The starting design is a nanobody that, as modeled, meets a largely helical surface of its target with all three CDR loops. The target is a Pseudoalteromonas protein containing a co-chaperone DjlA N-terminal domain.

Target: MKFEQLLNHLDSGTCVDQLQTESVVDLAVLLMSIDGEVCEKELTVLNQWIEKLCWNSEIEAGLYISNMITHCRDVIAKGDIEHFIHHRMKHIVDAPIKELAYKLTTQLAKADGIVTESESSALKVIEAEL

Starting nanobody: QVQLQESGGGSVQAGGSLTLSCAASGYTLLINVMGWFRQAPGKENEGVAAILTYTGRTTYADSVKGRFTISRDNAKDTVYLRMNSLKPEDTAIYYCASREIRRGGSSTFSYWGQGTQVTVSS

In silico complex, binder last:
């Protein structure tokens, strides 16, 4: 078998499972929501990563994100941020996906140029659970 | 934004060993296919080895199977090619390359390093 054929099959069937994908998305939405409205640039970054992680749910990713924005606003208002982060990080069992969660949330926090104290505090909680 | 830098090339006698390194930077490398390619003078570029960074799954060209080992260090975002039992035929410029996961379709690599020379003397 030619190397090119073997190479074409190397990543065949590779998907991050839906629970880990949802957990990364949940953390991203939290960070996008912490200091105000979710912007188009942040959503573009998130959707690019969802495509790589292989969204596999009857609920469309856009609808999932919209519902999660509402939920994260409630989490923030109730002061439950640390518990929310801990809960989602426990669902991420693959070390590369934990690192992705941290890198993605950091990228989103920096999208507006200034990382606020609220964002910095949340990122520290994520980092502690790597 | 992915940047790739090869190192570890050099000259060695036939039967010897070398280890090449490819240091990567960029957000996408955690879920990528990384490959080593080589080009000898007057010949076309050929694939040598590849690794799916998420799972560690590997593949090799027949000409190097059993002699070369590709591996990944997640903490350093670095991919290695350990080359044992080197032959004069292995003399080439070795390139590290990266592509995103696509789950089928084209095997086109989007990012390439500048290459490192490996020379194997008789």
């Amino acid at each position: 078998m030619k190397f090119e054929q073997l190479l074409n099959h190397l990543d065949s069937g590779t998907c991050v499972d839906q629970l880990q994908t949802e957990s990364v998305v949940d953390l991203a939405v939290l960070l996008m929501s912490i200091d105000g409205e979710v912007c188009e640039k942040e959503l573009t970054v998130l959707n690019q990563w969802i495509e790589k992680l292989c969204w596999n749910s009857e609920i469309e990713a856009g609808l999932y994100i919209s519902n999660m924005i509402t939920h994260c606003r409630d989490v923030i208002a109730k002061g439950d941020i640390e518990h929310f982060i801990h809960h989602r990080m426990k669902h991420i069992v693959d070390a590369p996906i934990k690192e992705l969660a941290y890198k993605l949330t950091t990228q989103l926090a920096k999208a507006d140029g200034i990382v606020t104290e609220s964002e910095s505090s949340a990122l520290k909680v994520i980092e502690a659970e790597l | 934004q992915v940047q790739l830098q090869e190192s570890g090339g050099g000259s060695v006698q036939a039967g010897g060993s070398l280890t090449l390194s490819c240091a990567a930077s960029g957000y996408t490398l955690l879920i990528n296919v990384m490959g080593w390619f080589r080009q000898a003078p007057g010949k076309e570029n050929e694939g040598v080895a590849a690794i799916l960074t998420y799972t560690g799954r590997t593949t090799y060209a027949d000409s190097v199977k059993g002699r070369f080992t590709i591996s990944r260090d997640n903490a350093k975002d670095t991919v290695y090619l350990r080359m044992n039992s080197l032959k004069p035929e292995d003399t080439a410029i070795y390139y590290c390359a990266s592509r995103e996961i696509r789950r089928g379709g084209s095997s086109t690599f989007s990012y390439w390093g500048q290459g490192t020379q490996v020379t194997v003397s008789s």

Numbering is sequential along each chain, without an antibody scheme. Structures and binding outcomes alike are computed predictions, not measurements.

CDR1 lies against target W49, L53, E99, L100 and Q107. CDR2 stretches from target F3 and L10 to the loops bearing T14 and D94. CDR3 touches target L7 and forms salt bridges with target D11 and K52. This design is the current lead until a variant scores above it.

## Step 1: I51R and R103W

Together, I51R and R103W are predicted to destabilize the complex severely. I51 in CDR2 only grazes target L10, while R103 in CDR3 rests against target C54. The variant cannot be placed reliably, but since position 51 usually faces a nanobody's core, a charge there may disturb the fold.

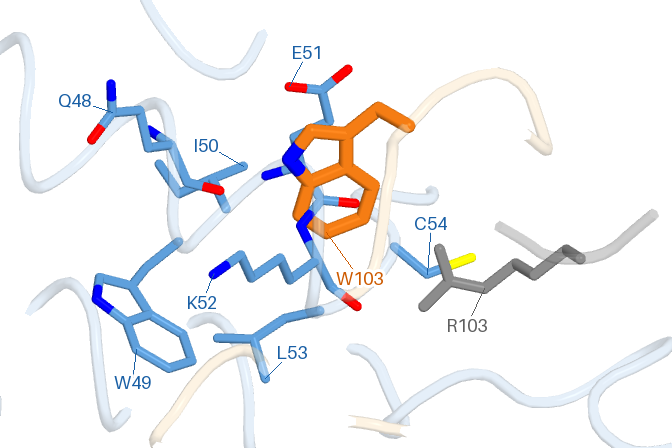
R103W near target K52, L53 and C54, overlaid on the earlier pose, with the old side chain gray, the new one orange and target residues blue. Each close-up shows one of several predicted models, with close polar atoms joined by dashes; the text counts only contacts that most of the models share.

## Step 2: L30N and Y54E

With L30N and Y54E, predicted affinity decreases sharply. L30 in CDR1 touches target E99 and L100. Y54 in CDR2 fits against target T14, V16, D94, P96 and I97 and hydrogen-bonds to D94. No dependable pose emerges, but both changes shed nonpolar surface, and glutamate could repel target D94.

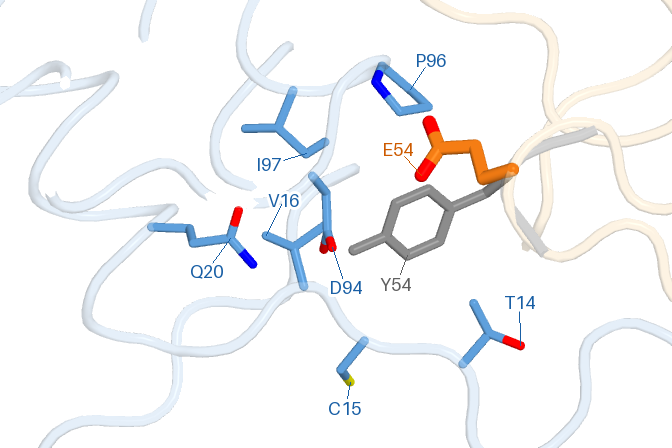
Y54E overlaid on the earlier pose near target V16, D94 and P96.

## Step 3: Y54W and S106G

The Y54W and S106G variant scores far below the current lead. S106 in CDR3 has no lasting target contact to lose. Tryptophan keeps position 54 aromatic, but is bulkier and lacks tyrosine's hydroxyl. It may fit poorly, though the uncertain pose leaves this open.

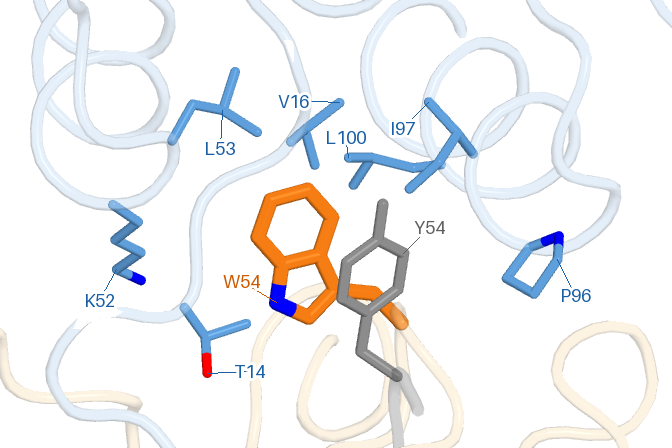
Y54W beside target T14, V16, P96 and I97.

## Step 4: R102F and G105N

R102F and G105N, both in CDR3, are expected to reduce affinity. The backbone hydrogen bond from position 102 to target D11 disappears, and position 105 still makes no steady contact. Binder I31 gains a contact with target K52. Because phenylalanine could make the same backbone bond, the loss suggests a shifted loop.

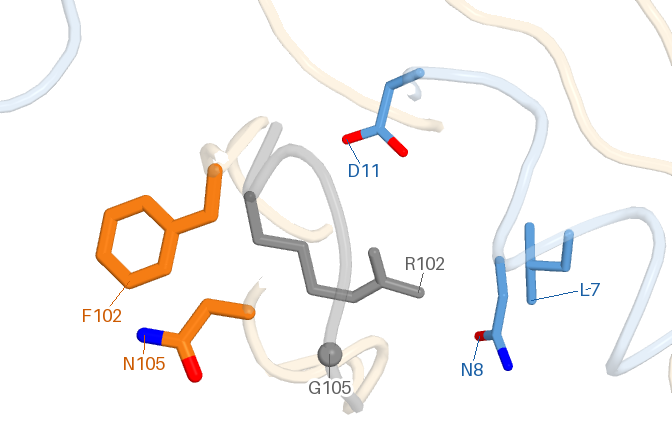
R102F and G105N with target L7, N8 and D11.

## Step 5: L30N and Y54I

Pairing L30N with Y54I is predicted to diminish binding greatly. The pose is unreliable. Isoleucine is hydrophobic, but its side chain cannot hydrogen-bond to target D94, and asparagine again offers less nonpolar surface to target L100. Either could matter.

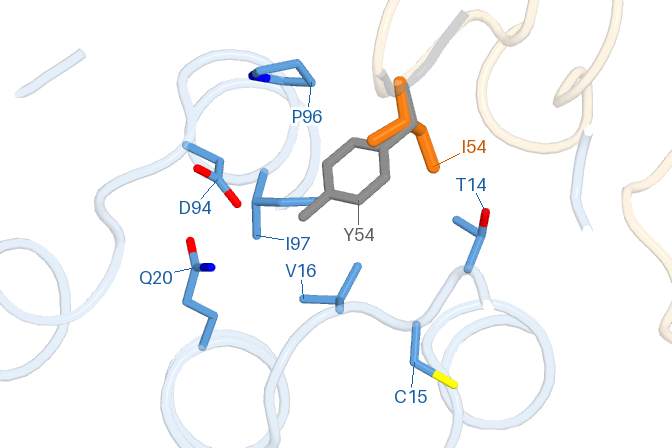
Y54I laid onto the earlier pose near target T14, D94 and I97.

## Step 6: Y54S and S107N

Predicted affinity decreases steeply with Y54S and S107N, and no convincing pose remains. Serine keeps a hydroxyl at position 54 but is probably too short to reach target D94. In CDR3, the larger asparagine may upset the hydrogen bond S107 makes to target N8.

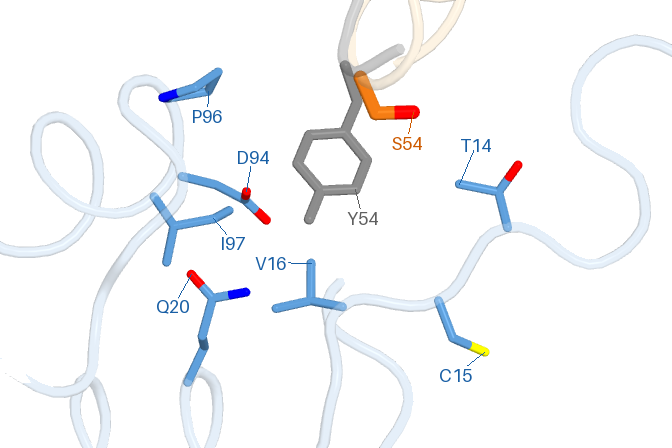
Y54S superimposed on the earlier pose near target V16, D94 and P96.

## Step 7: I51L and Y54W

I51L with Y54W is expected to reduce affinity markedly. The first change only reshapes a hydrophobic side chain that hardly reaches target L10. The pose is again uncertain, and the parallel with step 3 casts suspicion on tryptophan at position 54.

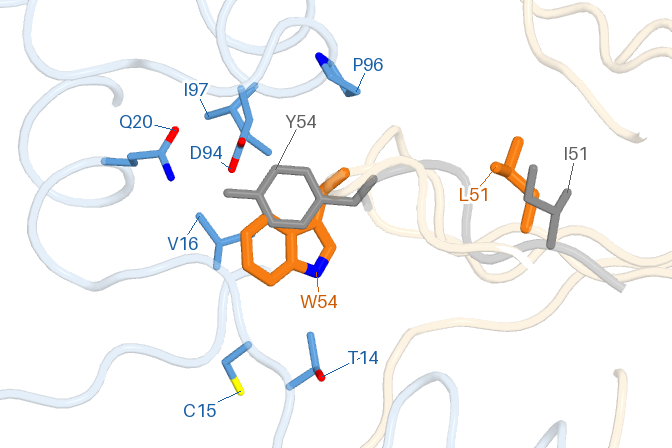
Y54W and I51L with target T14, V16, D94 and P96.

## Step 8: E100T and G104R

The CDR3 changes E100T and G104R are predicted to destabilize the complex strongly. Threonine cannot keep E100's salt bridge to target K52. G104 has no steady target contact, but arginine could restrict the loop's shape. Without a trustworthy pose, both explanations remain tentative.

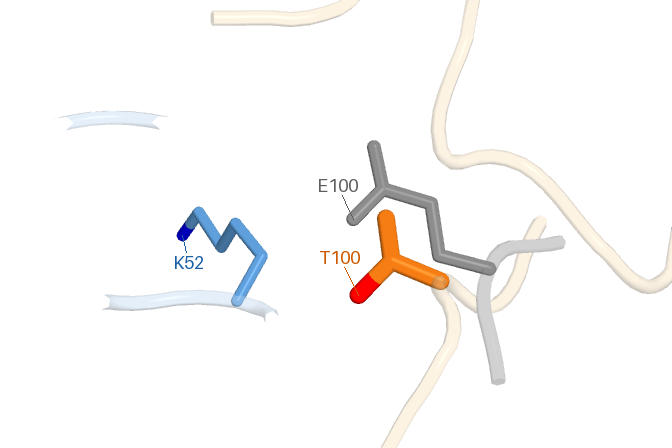
E100T beside target K52.

## Step 9: I101R and R103G

Carrying I101R and R103G, the nanobody scores far below the current lead. I101 in CDR3 lies against target D11 and T14, and R103 against target C54. The variant has no clear placement. Arginine may be too long at 101 despite the nearby acid, while glycine leaves no side chain at 103.

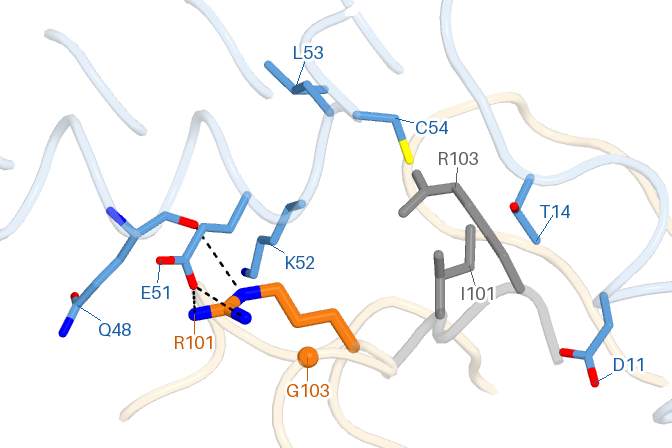
I101R and R103G with target D11, T14 and C54.

## Step 10: Y54R and E100S

Y54R and E100S are predicted to diminish binding severely, and the pose is unresolved. Arginine could in principle pair with target D94, but supplies no ring for target V16, P96 and I97. Serine also forfeits the salt bridge to target K52.

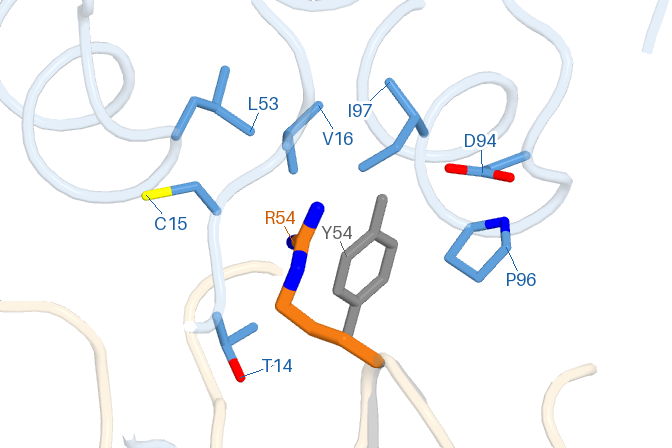
Y54R overlaid on the earlier pose near target V16, D94 and I97.

## Step 11: L52R and Y54R

Combining L52R and Y54R brings a large decrease in predicted affinity. L52 in CDR2 sits against target L10, D11 and T14. The model cannot position the variant, but two long, charged side chains plausibly fit badly where a leucine and a ring nestle.

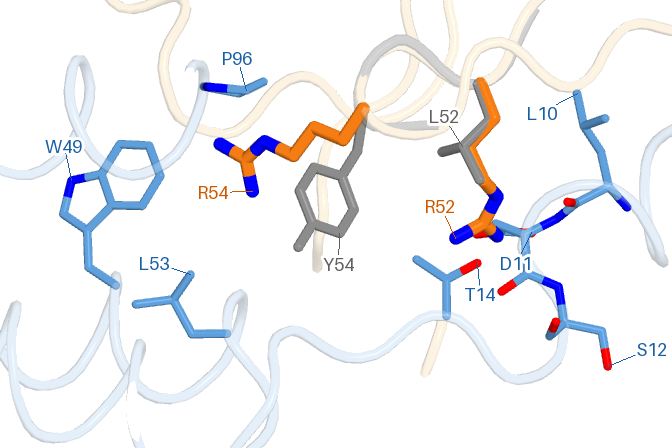
Y54R and L52R laid onto the earlier pose near target L10, D11 and T14.

## Step 12: V33T and Y54S

V33T with Y54S scores far below the current lead. V33 in CDR1 touches target D11, and threonine is similar in size but more polar. No reliable pose results. Losing the ring at 54 seems the likelier cause, although no variant tests it alone.

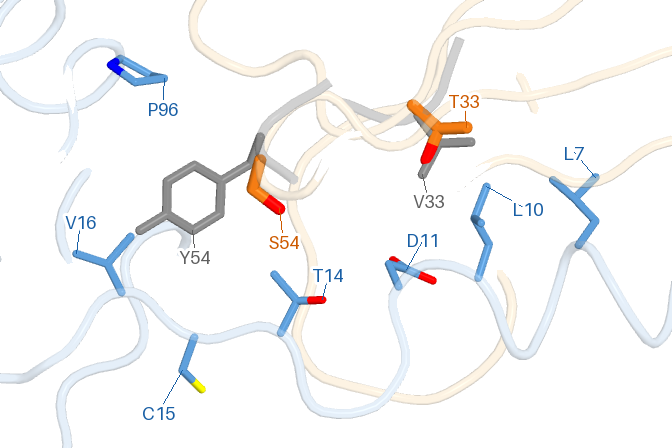
Y54S and V33T superimposed on the earlier pose near target D11, T14 and V16.

## Step 13: T28W and R57T

T28W and R57T are predicted to stabilize the complex. In CDR1, T28 touches only target W49, whereas W28 also reaches target L100, K103, L104 and Q107. Its broad ring seems suited to this helical patch of hydrophobic and long polar side chains.

In CDR2, T57 still touches target L10 but loses arginine's hydrogen bond to that residue's backbone. Binder A61 now meets target F3, and binder R102 hydrogen-bonds to the backbone of target N8. The credit cannot be divided, and both changes enter the current lead.

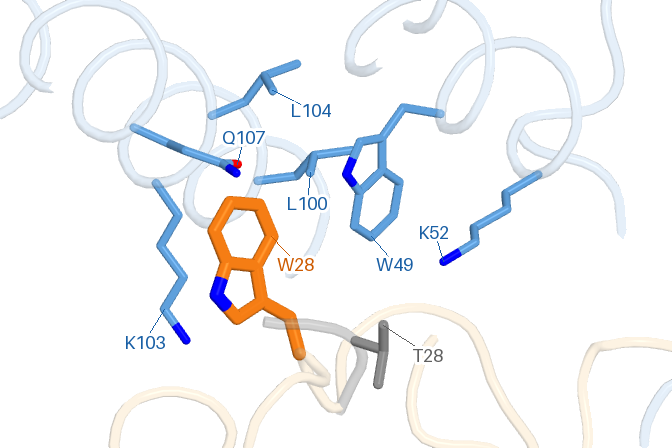
T28W among target W49, L100, K103, L104 and Q107.

## Step 14: I51L and I101L

Predicted affinity increases with I51L and I101L. Each leucine keeps its predecessor's contacts: L51 grazes target L10, and L101 lies against target D11 and T14. Elsewhere, binder T59 reaches target L10, and the backbones of binder R103 and S107 hydrogen-bond to target D11 and N8, respectively. Binder R102 loses its bond to target N8.

Moving the side-chain branch points may let the loops settle more closely. Both changes join the current lead, which also suggests that I51L was not the main problem in step 7.

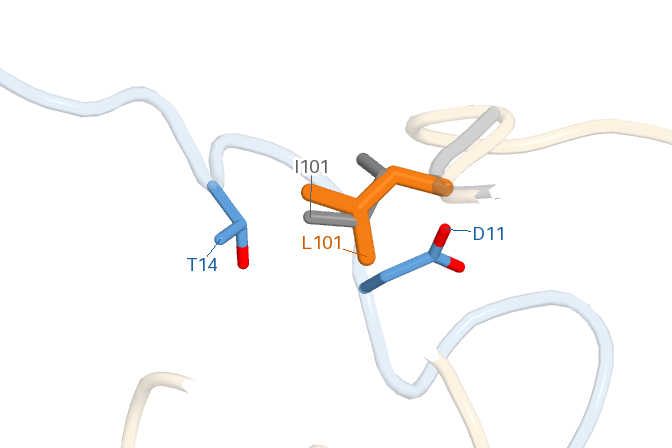
I101L beside target D11 and T14.

## Step 15: T57E and S107G

T57E and S107G are expected to reduce affinity greatly. S107 now touches target L7 and N8, hydrogen-bonding to N8 through both backbone and side chain. The new pose is uncertain, but glycine removes that hydroxyl, and glutamate may put an unwelcome charge beside target L10.

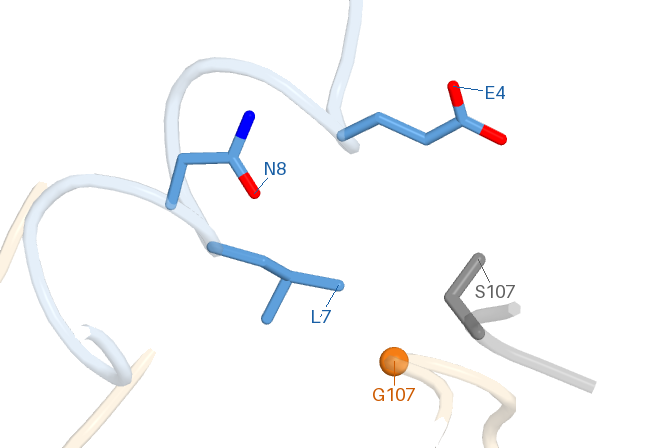
S107G near target E4, L7 and N8.

## Step 16: W28Y and G104N

The W28Y and G104N variant scores below the current lead. Tyrosine keeps target W49 and K103 but loses L100, L104 and Q107, suggesting that the smaller ring underfills the patch. N104 lacks glycine's faint contacts with target N8, D11 and S12, and the backbone bonds gained in step 14 disappear.

Binder R102 regains its bond to target N8. Binder R72 forms a salt bridge with target E99 but also approaches the like-charged target K103.

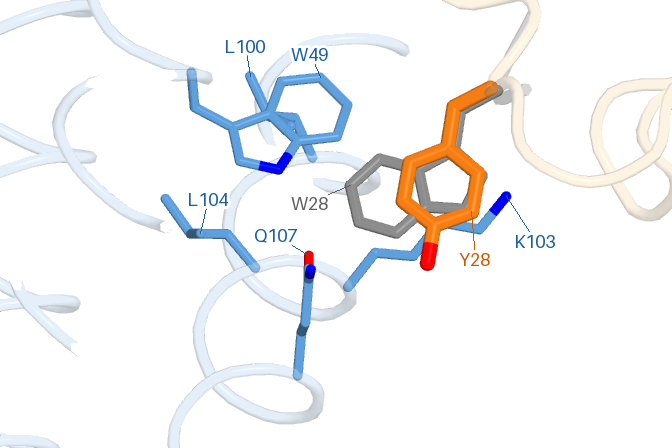
W28Y among target W49, L100, K103, L104 and Q107.

## Step 17: W28H and L30R

W28H with L30R is predicted to diminish binding drastically, leaving no credible pose. Histidine probably covers less of tryptophan's patch. Arginine replaces a leucine lying against target P96, E99 and L100, where a possible charge pair may not repay the lost hydrophobic fit.

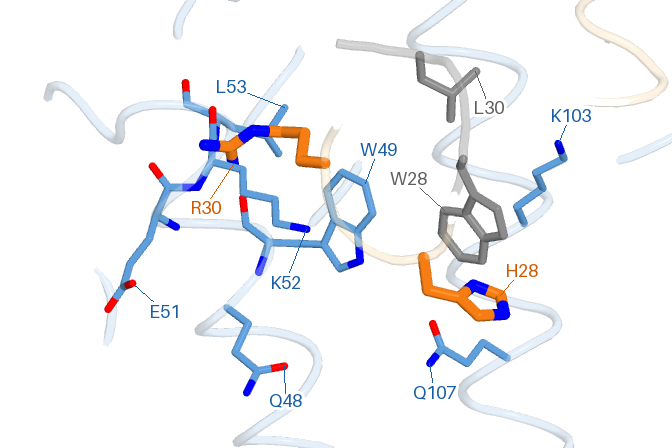
L30R and W28H overlaid on the earlier pose near target W49, L53 and K103.

## Step 18: T57I and G105D

With T57I and G105D, predicted affinity decreases sharply. Isoleucine looks compatible with target L10, and G105 only brushes target N8. Aspartate might constrain CDR3 or repel nearby target acids, but the pose is unreliable and the contacts do not explain the result.

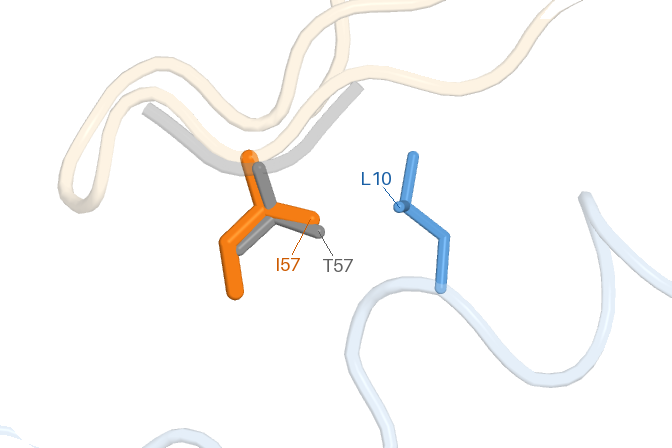
T57I laid onto the earlier pose beside target L10.

## The final design and the target's preferences

The best design comes from step 14 and carries T28W, I51L, R57T and I101L. It scores far above the start, and its predicted interface is moderately confident.

Final nanobody: QVQLQESGGGSVQAGGSLTLSCAASGYWLLINVMGWFRQAPGKENEGVAALLTYTGTTTYADSVKGRFTISRDNAKDTVYLRMNSLKPEDTAIYYCASRELRRGGSSTFSYWGQGTQVTVSS

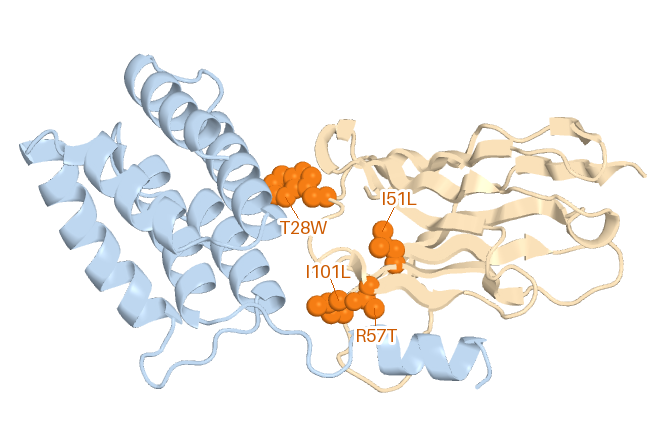
The whole final complex, with the target pale blue, the binder pale orange and side chains that differ from the start as orange spheres.

Because changes come in pairs, preferences at single positions are inferences. The predictions favor a large aromatic side chain at binder position 28, spanning target W49, L100 and L104, with leucine nearby at 30. They favor tyrosine at 54, offering a ring to target V16, P96 and I97 and a hydroxyl to D94. Around target L10, D11 and T14, they favor compact, uncharged binder residues: V33, L52, T57 and L101, supported by L51.

Polar contacts complete the modeled interface. Binder R99 and the backbones of R102 and R103 engage target D11, binder S107 hydrogen-bonds to target N8, and framework D77 pairs with target K103.

The predictions argue against replacing binder Y54 or S107, shrinking W28, or introducing charge at binder positions 30, 51, 52 and 101. They also favor keeping E100 and the glycines at 104 and 105, which may preserve the shape CDR3 needs.